# Nanobody substitutions against a DUF2750 domain-containing protein

The target is a DUF2750 domain-containing protein: MKEQYLKNAEAFVGDVCDSLVLYGLFSEDNGWANCHAHDNSDAQAVYLFWSSEKLAKKLQNSEWADYKITAIELGVFLDSWLDGMQKQQVFAGLNWDENLYGLEIEAQVVKNSLLEKAQDISQNEAEELH

The starting nanobody, numbered sequentially along its chain: EVQLVESGGGVVQPGGSLRLSCAASGSPLSSYWMTWYRQAAGIERELIATILRSGKTGSVDSVKGRFTISRDNSENTMYLQMNSLRAEDTGLYYCAALRRVGDTRSFYWGQGTLVTVSS

Co-folded model of the target and the binder:
């Protein structure tokens, strides 16, 4: 059970580093899909992200049925989203299943995992950004 | 700073192809994460495809297999090859350049080039 949630989060990191794109569910009226944290008392909210449209679509049959699957560029995610989420104590849910089960992960841990994986694949890109 | 100018848009039948260009001046394209966005009437700009400084590319699922992003550093130009065009691909296509150095972010847009897919 928790082992599967870890595999889902690891798949997110690997797949996003390959595709350079990730997805959330967005509503102009309500903003980005998020929920209350259950496993982390310090978390203000858990924002939800998927590595593919197919995975995100499974959640449109729930309380987010009217939300639009919306792509986020990995560069923008790394440079803006994760830093802002960390400052606001907002955690990430990565590739949670259709029942909203998954790990609640600190934004800095997500950023570190993506940068480590991206560095392994695109080492020159990381160094040139300096 | 960098200035971006898109070209190559036009009217094409469904199933046809177009090649868009994004010519840069003022800075090398290779210093930026480069991205194509699209805007249909009444809709906010949407991400289409991106190319990293390393040359690695990515795209949204809806255009995979049909659109290819590429870059020619010697011409300081980015391209979007669009094949198997559909009516829903109609819109204004923009290129964008992103660079972050320390705490400073630079984000630049072109003016756009219009693509119309109609019979």
């Amino acid at each position: 059970m928790k082992e599967q949630y870890l595999k889902n989060a690891e798949a997110f990191v690997g797949d996003v580093c390959d595709s350079l794109v990730l997805y959330g569910l967005f509503s102009e009226d309500n903003g980005w899909a998020n929920c209350h944290a259950h496993d982390n008392s310090d978390a203000q909210a858990v924002y939800l992200f998927w590595s593919s449209e197919k995975l995100a679509k499974k959640l449109q049959n729930s309380e987010w049925a009217d939300y639009k699957i919306t792509a986020i560029e990995l560069g923008v995610f790394l440079d803006s989203w994760l830093d802002g989420m960390q400052k606001q104590q907002v955690f990430a849910g990565l590739n949670w299943d259709e029942n909203l089960y998954g790990l609640e992960i600190e934004a800095q841990v997500v950023k570190n995992s993506l940068l480590e994986k991206a560095q392994d694949i695109s080492q020159n890109e990381a160094e040139e950004l300096h | 700073e960098v200035q971006l100018v898109e070209s190559g848009g036009g009217v094409v039948q469904p199933g046809g192809s177009l090649r868009l260009s994004c010519a840069a001046s003022g800075s090398p394209l290779s210093s930026y994460w480069m991205t194509w966005y699209r805007q249909a009437a009444g809709i906010e700009r949407e991400l289409i495809a991106t190319i990293l400084r390393s040359g690695k590319t990515g795209s949204v699922d809806s255009v995979k297999g049909r659109f290819t992003i590429s870059r020619d550093n010697s011409e300081n130009t980015m391209y979007l090859q669009m094949n198997s065009l559909r009516a829903e691909d109609t819109g204004l296509y923009y290129c964008a350049a992103l660079r972050r150095v320390g705490d400073t972010r630079s984000f630049y847009w072109g003016q756009g080039t219009l693509v119309t897919v109609s019979s």

All structures and binding outcomes here are computed predictions, not measurements.

Trial 1. Leu52→Ile changes a residue in the binder's CDR2 loop that rests against target Leu20. If this substitution goes ahead, the starting design is predicted to be outperformed. Ile52 keeps the Leu20 contact and adds target Asp120, so its different branching probably fits better while remaining hydrophobic. This variant becomes the parent sequence, on which further substitutions are made.

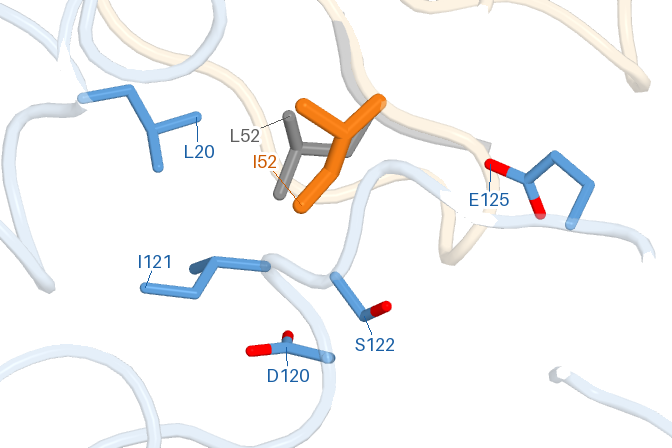
Leu52→Ile, with the old side chain gray, the new one orange, and target residues including Leu20 and Asp120 blue. Here and below, any dashes link polar atoms that lie close in one sampled model; only those that persist from model to model count as bonds in the text.

Trial 2. Arg99→Ser/Arg100→His alters CDR3, where Arg99 grazes target Gln123 and Glu125, and Arg100 forms salt bridges with target Asp79 and Asp83. As a result of the pair, predicted affinity falls. His100 hydrogen-bonds to Asp79, but both bridges disappear and the binder shifts, losing contacts with target Ile72 and Cys17. Reduced positive charge is a plausible cause, though neither substitution is isolated.

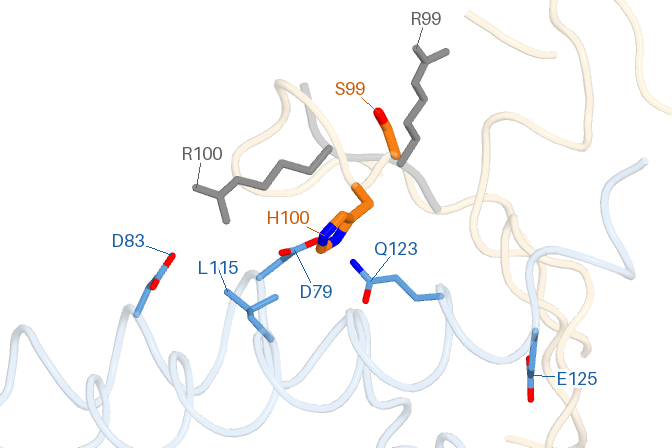
Arg99→Ser/Arg100→His beside target Asp79, Asp83, Gln123 and Glu125.

Trial 3. Ile52→Arg replaces the CDR2 side chain lying against target Leu20 and Asp120. As long as it is included, the binder is expected to fall far short of the parent sequence. No reliable bound structure emerges. A long, charged side chain presumably suits hydrophobic Leu20 poorly, even with an aspartate nearby.

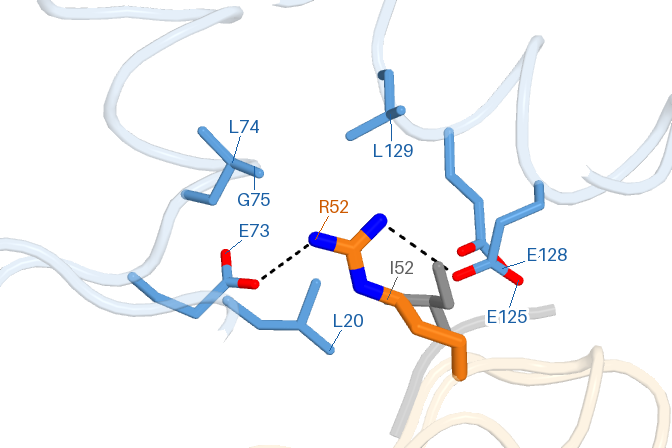
Ile52→Arg with target Leu20, Glu73 and Glu125.

Trial 4. Consider Arg100→Phe, at the CDR3 residue that pairs with target Asp79 and Asp83. Relative to the parent sequence, predicted affinity is sharply lowered. The binder cannot be placed with confidence, but phenylalanine's ring offers neither a charge nor a conventional hydrogen bond to these carboxylates, which likely explains the drop.

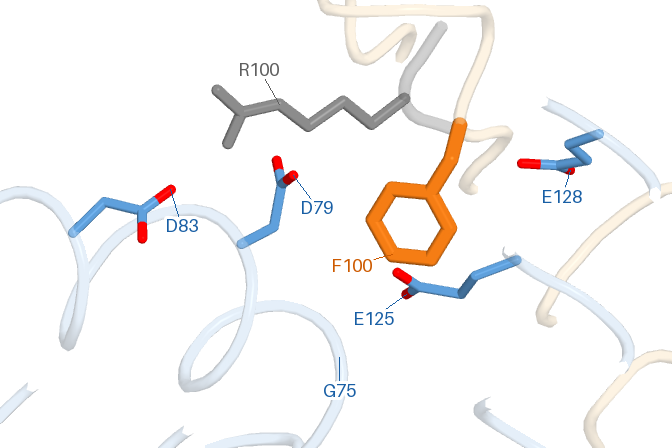
Arg100→Phe with target Gly75, Asp79 and Asp83.

Trial 5. Trp33→Ile/Arg53→Pro changes two loops. In CDR1, Trp33 lies across target Glu73, Leu74, Gly75, Ile121 and Gln123, while in CDR2, Arg53 forms a salt bridge with target Glu125. If both go ahead, the parent sequence is predicted to be much the better binder. The variant's binding position is uncertain. Proline removes a charge and may distort CDR2, but this trial cannot separate the two effects.

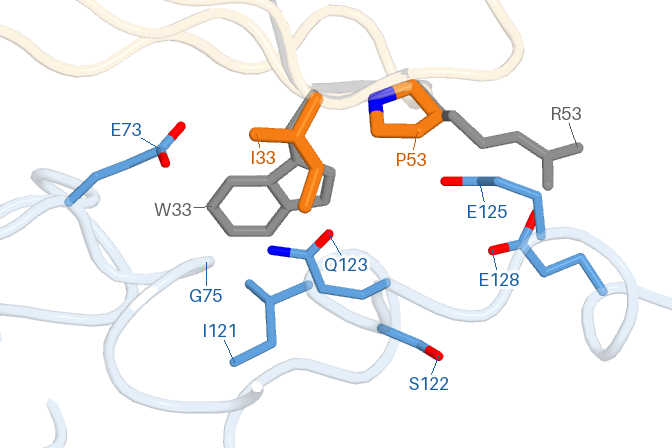
Trp33→Ile/Arg53→Pro overlaid on the parent's pose, near target Glu73, Ile121 and Glu125.

Trial 6. Ser31→Lys/Gly58→Thr enlarges two small residues: Ser31 in CDR1 brushes target Glu125, and Gly58 in CDR2 brushes target Ser19 and Leu20. As a result, much of the predicted affinity is lost, and no dependable complex is found. Position 58 may lack room for a side chain or need glycine's flexibility, although Lys31 could also contribute.

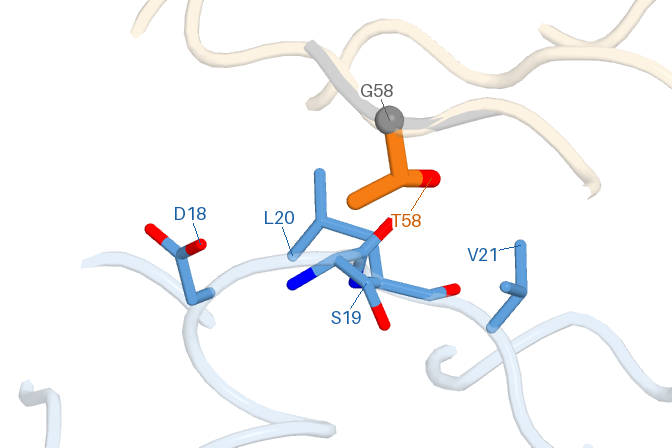
Gly58→Thr overlaid on the parent's pose, beside target Ser19 and Leu20.

Trial 7. Arg53→Lys/Ser59→Tyr changes the CDR2 partner of target Glu125 and a residue in the same loop that skims target Ser19 and Val21. With both included, the binder is expected to underperform the parent sequence. Lys53 meets target Asn124 instead of Glu125, and Tyr59 remains peripheral. Binder Trp33 and Arg100 gain contacts, but these apparently fail to offset the lost bridge and a lost hydrogen bond from binder Asp61 to the backbone of target Glu53.

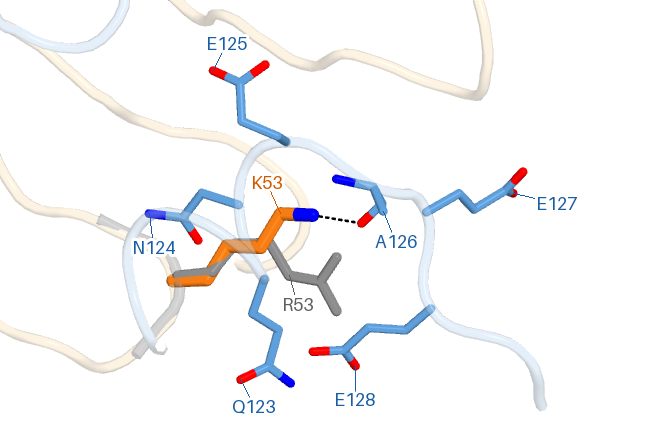
Arg53→Lys with target Asn124 and Glu125.

Trial 8. Consider Arg53→Ser/Ser59→Tyr, which again alters the bridge to target Glu125 and the light contact with target Ser19 and Val21. Modelled affinity drops far below that of the parent sequence, with no trustworthy pose. Only position 53 differs from trial 7, suggesting that a long, positive side chain serves better there than a short, neutral one.

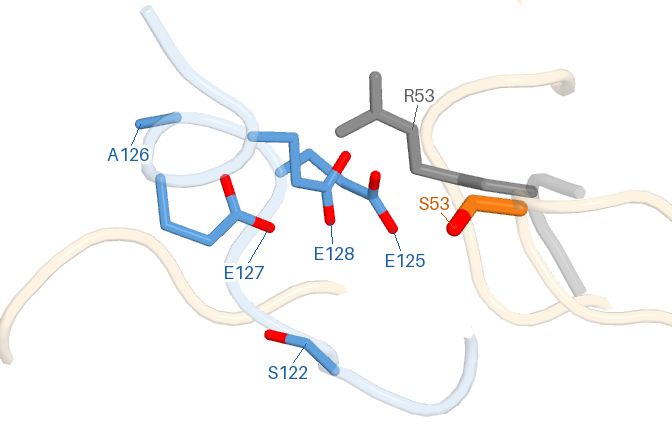
Arg53→Ser overlaid on the parent's pose, near target Glu125, Glu127 and Glu128.

Trial 9. Arg100→Tyr replaces the CDR3 arginine that bridges to target Asp79 and Asp83 and hydrogen-bonds to the Asp79 backbone. If it goes ahead, the parent sequence is predicted to bind far better. The new contacts cannot be assigned reliably. Tyrosine fares like phenylalanine, so a hydroxyl on the ring seems no replacement for a flexible, charged side chain.

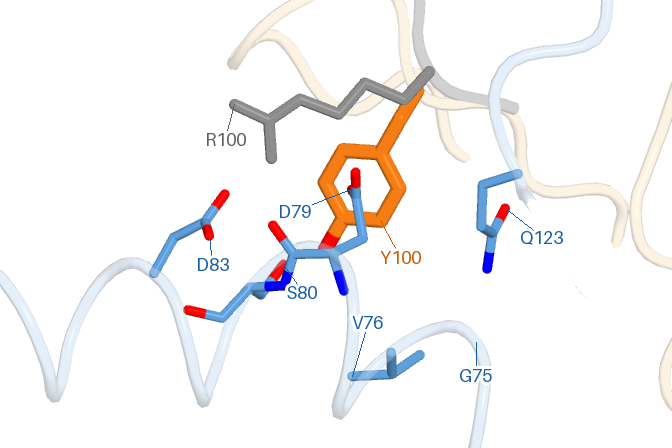
Arg100→Tyr overlaid on the parent's pose, near target Asp79 and Asp83.

Trial 10. Gly58→Arg/Leu98→Val changes the CDR2 glycine bordering target Ser19 and Leu20, and a CDR3 leucine seated on target Gly75 and Val76. The result is a large loss of predicted affinity, without a convincing bound structure. Arginine may crowd position 58, echoing trial 6, or the shorter valine may fail to reach the target.

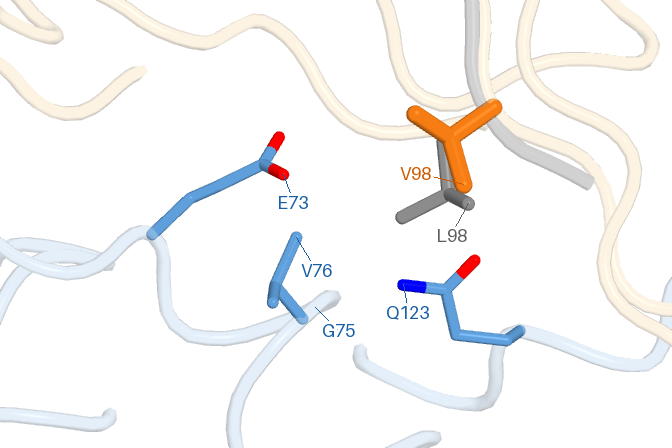
Leu98→Val overlaid on the parent's pose, near target Gly75 and Val76.

Trial 11. Trp33→Ser/Ile52→Lys replaces the CDR1 ring covering target Glu73 to Gly75, Ile121 and Gln123, along with the CDR2 contact to target Leu20 and Asp120. As long as both are included, the binder is expected to trail the parent sequence by a wide margin. Its placement is unresolved. Lysine may repeat arginine's mismatch beside Leu20, and serine may give up useful packing.

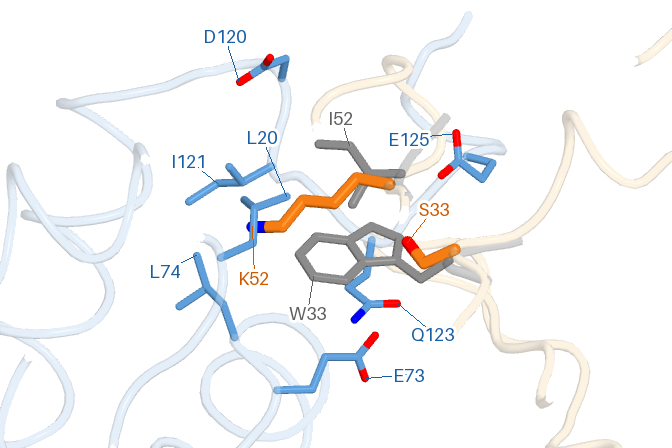
Trp33→Ser/Ile52→Lys overlaid on the parent's pose, near target Leu20, Glu73 and Asp120.

Trial 12. Consider Leu98→Tyr/Arg100→Lys in CDR3, where Leu98 touches target Gly75 and Val76 and Arg100 bridges to target Asp79 and Asp83. Relative to the parent sequence, predicted affinity is raised. Tyr98 lies against Asp79 and hydrogen-bonds to it. Lys100 touches Asp79 and keeps the Asp83 bridge, despite the like charge of target Lys111 nearby. Tyrosine plausibly adds a polar contact while lysine preserves the charge, though their contributions are not separated. Both enter the parent sequence.

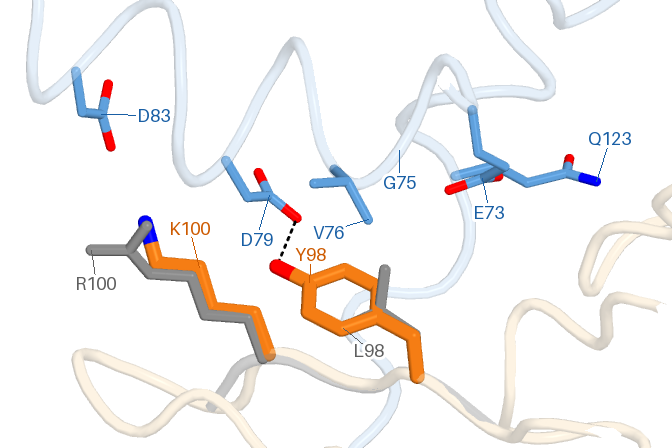
Leu98→Tyr/Arg100→Lys with target Val76, Asp79 and Asp83.

Trial 13. Arg53→Leu changes a CDR2 residue that now only grazes target Asn124 and Glu125. If it goes ahead, the parent sequence is predicted to remain the better binder. Leu53 just reaches target Glu127, and binder Ile52 loses its contact with target Asp120. Even with little direct contact, arginine may complement this acidic stretch and help position the loop.

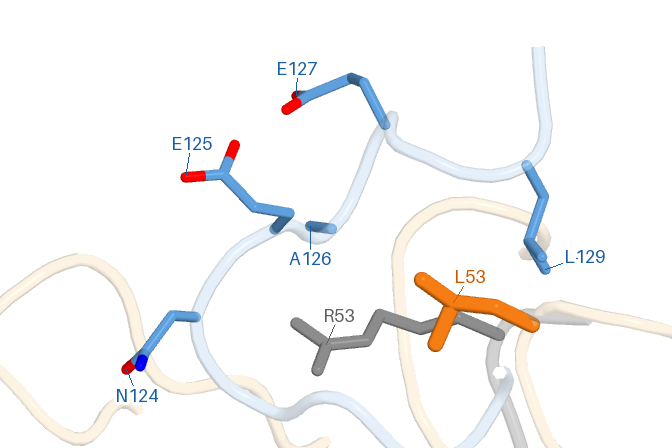
Arg53→Leu with target Asn124, Glu125 and Glu127.

Trial 14. Arg53→Ser/Ser59→Met alters two light CDR2 contacts, the first with target Asn124 and Glu125, the second with target Ser19 and Val21. As a result, computed affinity declines. Ser53 has no lasting partner, Met59 stays marginal, and binder Ile52 again loses target Asp120. The resemblance to trial 13 points to the missing arginine as the likely cause.

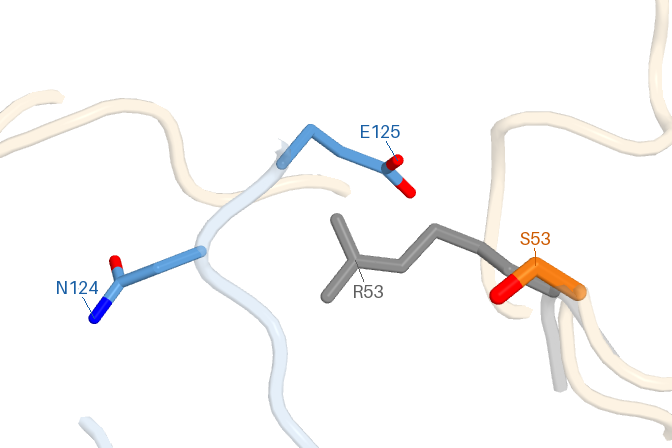
Arg53→Ser with target Asn124 and Glu125.

Trial 15. Ile52→Tyr/Lys56→Val changes two CDR2 residues that meet target Leu20. Ile52 also touches target Asp120 and Ile121, while Lys56 touches target Asp18 and hydrogen-bonds to the backbone of target Cys17. With this pair included, the binder is expected to be far weaker than the parent sequence. No credible pose results. Tyrosine may be too bulky, and valine's side chain cannot supply the hydrogen bond.

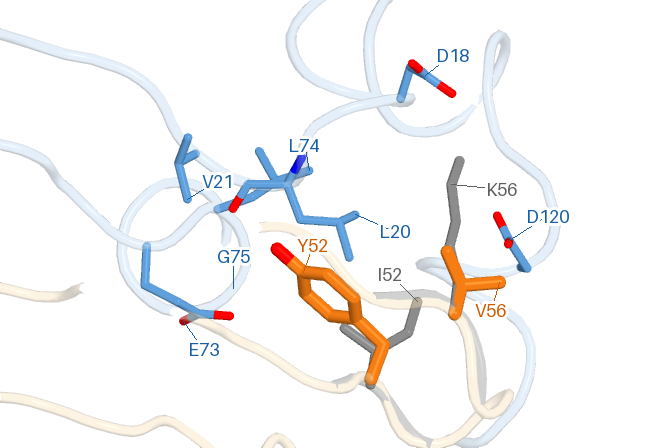
Ile52→Tyr/Lys56→Val overlaid on the parent's pose, near target Asp18, Leu20 and Asp120.

Trial 16. Consider Thr57→Val/Arg99→His. Thr57 in CDR2 skims target Asp18 and Leu20, and Arg99 in CDR3 skims target Glu128. Predicted affinity is about the same as that of the parent sequence. Val57 keeps the same faint contacts, His99 makes no consistent ones, and binder Arg53 settles against target Glu125. Both substituted positions appear peripheral, and neither substitution is kept.

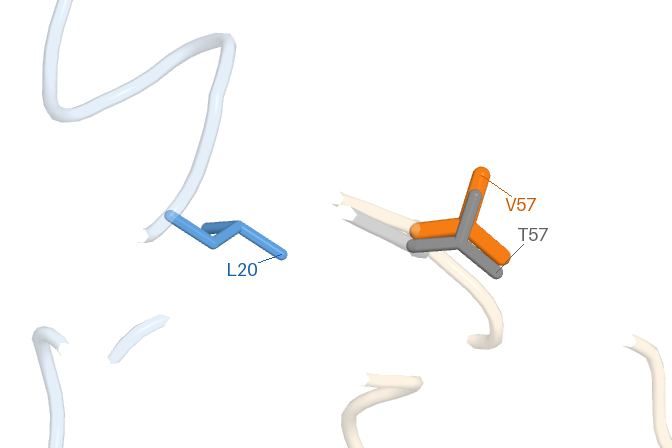
Thr57→Val with target Leu20.

Trial 17. Trp33→Ile/Arg105→Leu replaces the CDR1 ring on target Glu73, Leu74, Gly75 and Ile121, and a CDR3 arginine that bridges to target Asp83 and hydrogen-bonds to target Ser80 and the Asp79 backbone. If both go ahead, the parent sequence is predicted to be outperformed. Ile33 touches only Glu73 and Leu105 only Ser80, while binder Tyr98 gains target Val76. CDR3 may seat better, but the contacts do not readily explain the gain. Both substitutions are carried forward. Ile33's presence here suggests that proline was the larger problem in trial 5, although the backgrounds differ.

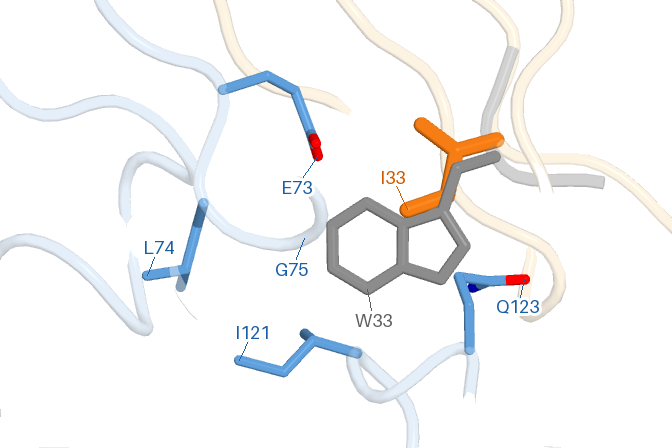
Trp33→Ile with target Glu73, Leu74, Gly75 and Ile121.

Trial 18. Ile52→Tyr/Arg99→Lys changes the CDR2 residue against target Leu20 and Ile121, and a CDR3 residue without a regular target partner. As a result, predicted affinity falls steeply, and the binding position becomes uncertain. Because the change at 99 is conservative and Tyr52 also appears in trial 15, excess bulk at 52 is the likelier cause. The parent sequence stands.

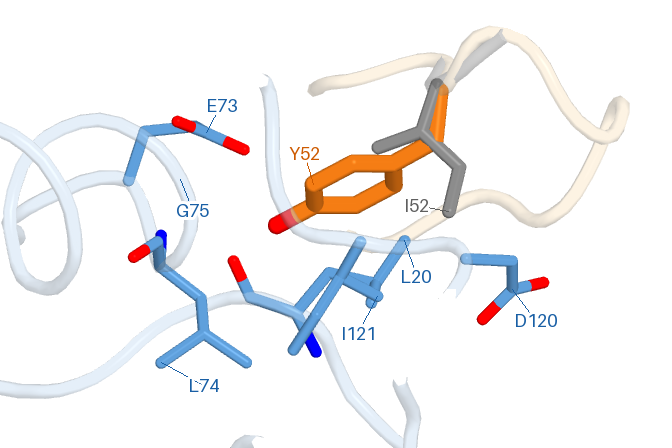
Ile52→Tyr overlaid on the parent's pose, near target Leu20 and Ile121.

The best design overall comes from trial 17 and carries Trp33→Ile/Leu52→Ile/Leu98→Tyr/Arg100→Lys/Arg105→Leu. It is predicted to bind far better than the start, with moderate confidence in the modelled interface.

Its sequence is: EVQLVESGGGVVQPGGSLRLSCAASGSPLSSYIMTWYRQAAGIERELIATIIRSGKTGSVDSVKGRFTISRDNSENTMYLQMNSLRAEDTGLYYCAAYRKVGDTLSFYWGQGTLVTVSS

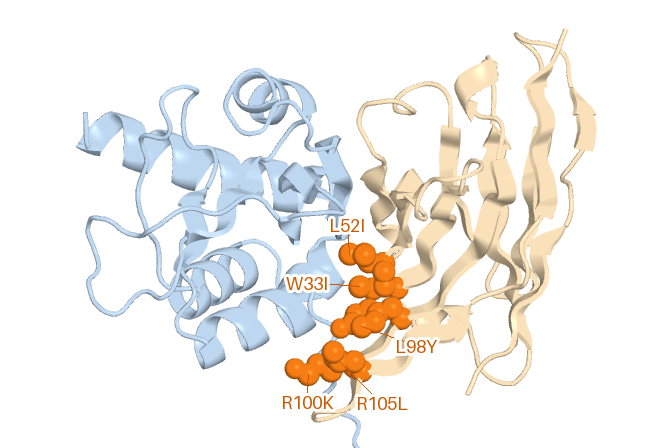
The final complex, with the target pale blue, the binder pale orange, and side chains that differ from the start as orange spheres.

In CDR2, the predictions favor a medium-sized aliphatic residue at 52, preferably isoleucine, against target Leu20 and Ile121. They also favor arginine at 53, near target Glu125. Binder Lys56 supplies a hydrogen bond to the backbone of target Cys17.

In CDR3, they favor a flexible, positive side chain at 100, facing target Asp79 and Asp83, with Lys100 accompanied by Tyr98 against target Val76 and Asp79. The aliphatic pair of binder Ile33 and Leu105, on target Glu73 and Ser80, is likewise supported only as a combination. Several untested binder residues complete the interface: Leu47 and Thr50 around target Glu73, Asp61 hydrogen-bonding to target Tyr23, and Phe107 on target Val76.

The predictions disfavor positive or aromatic residues at binder position 52, uncharged rings at 100, and each tested replacement of Arg53. On the weaker evidence of paired substitutions, they also argue against replacing Lys56 or enlarging Gly58.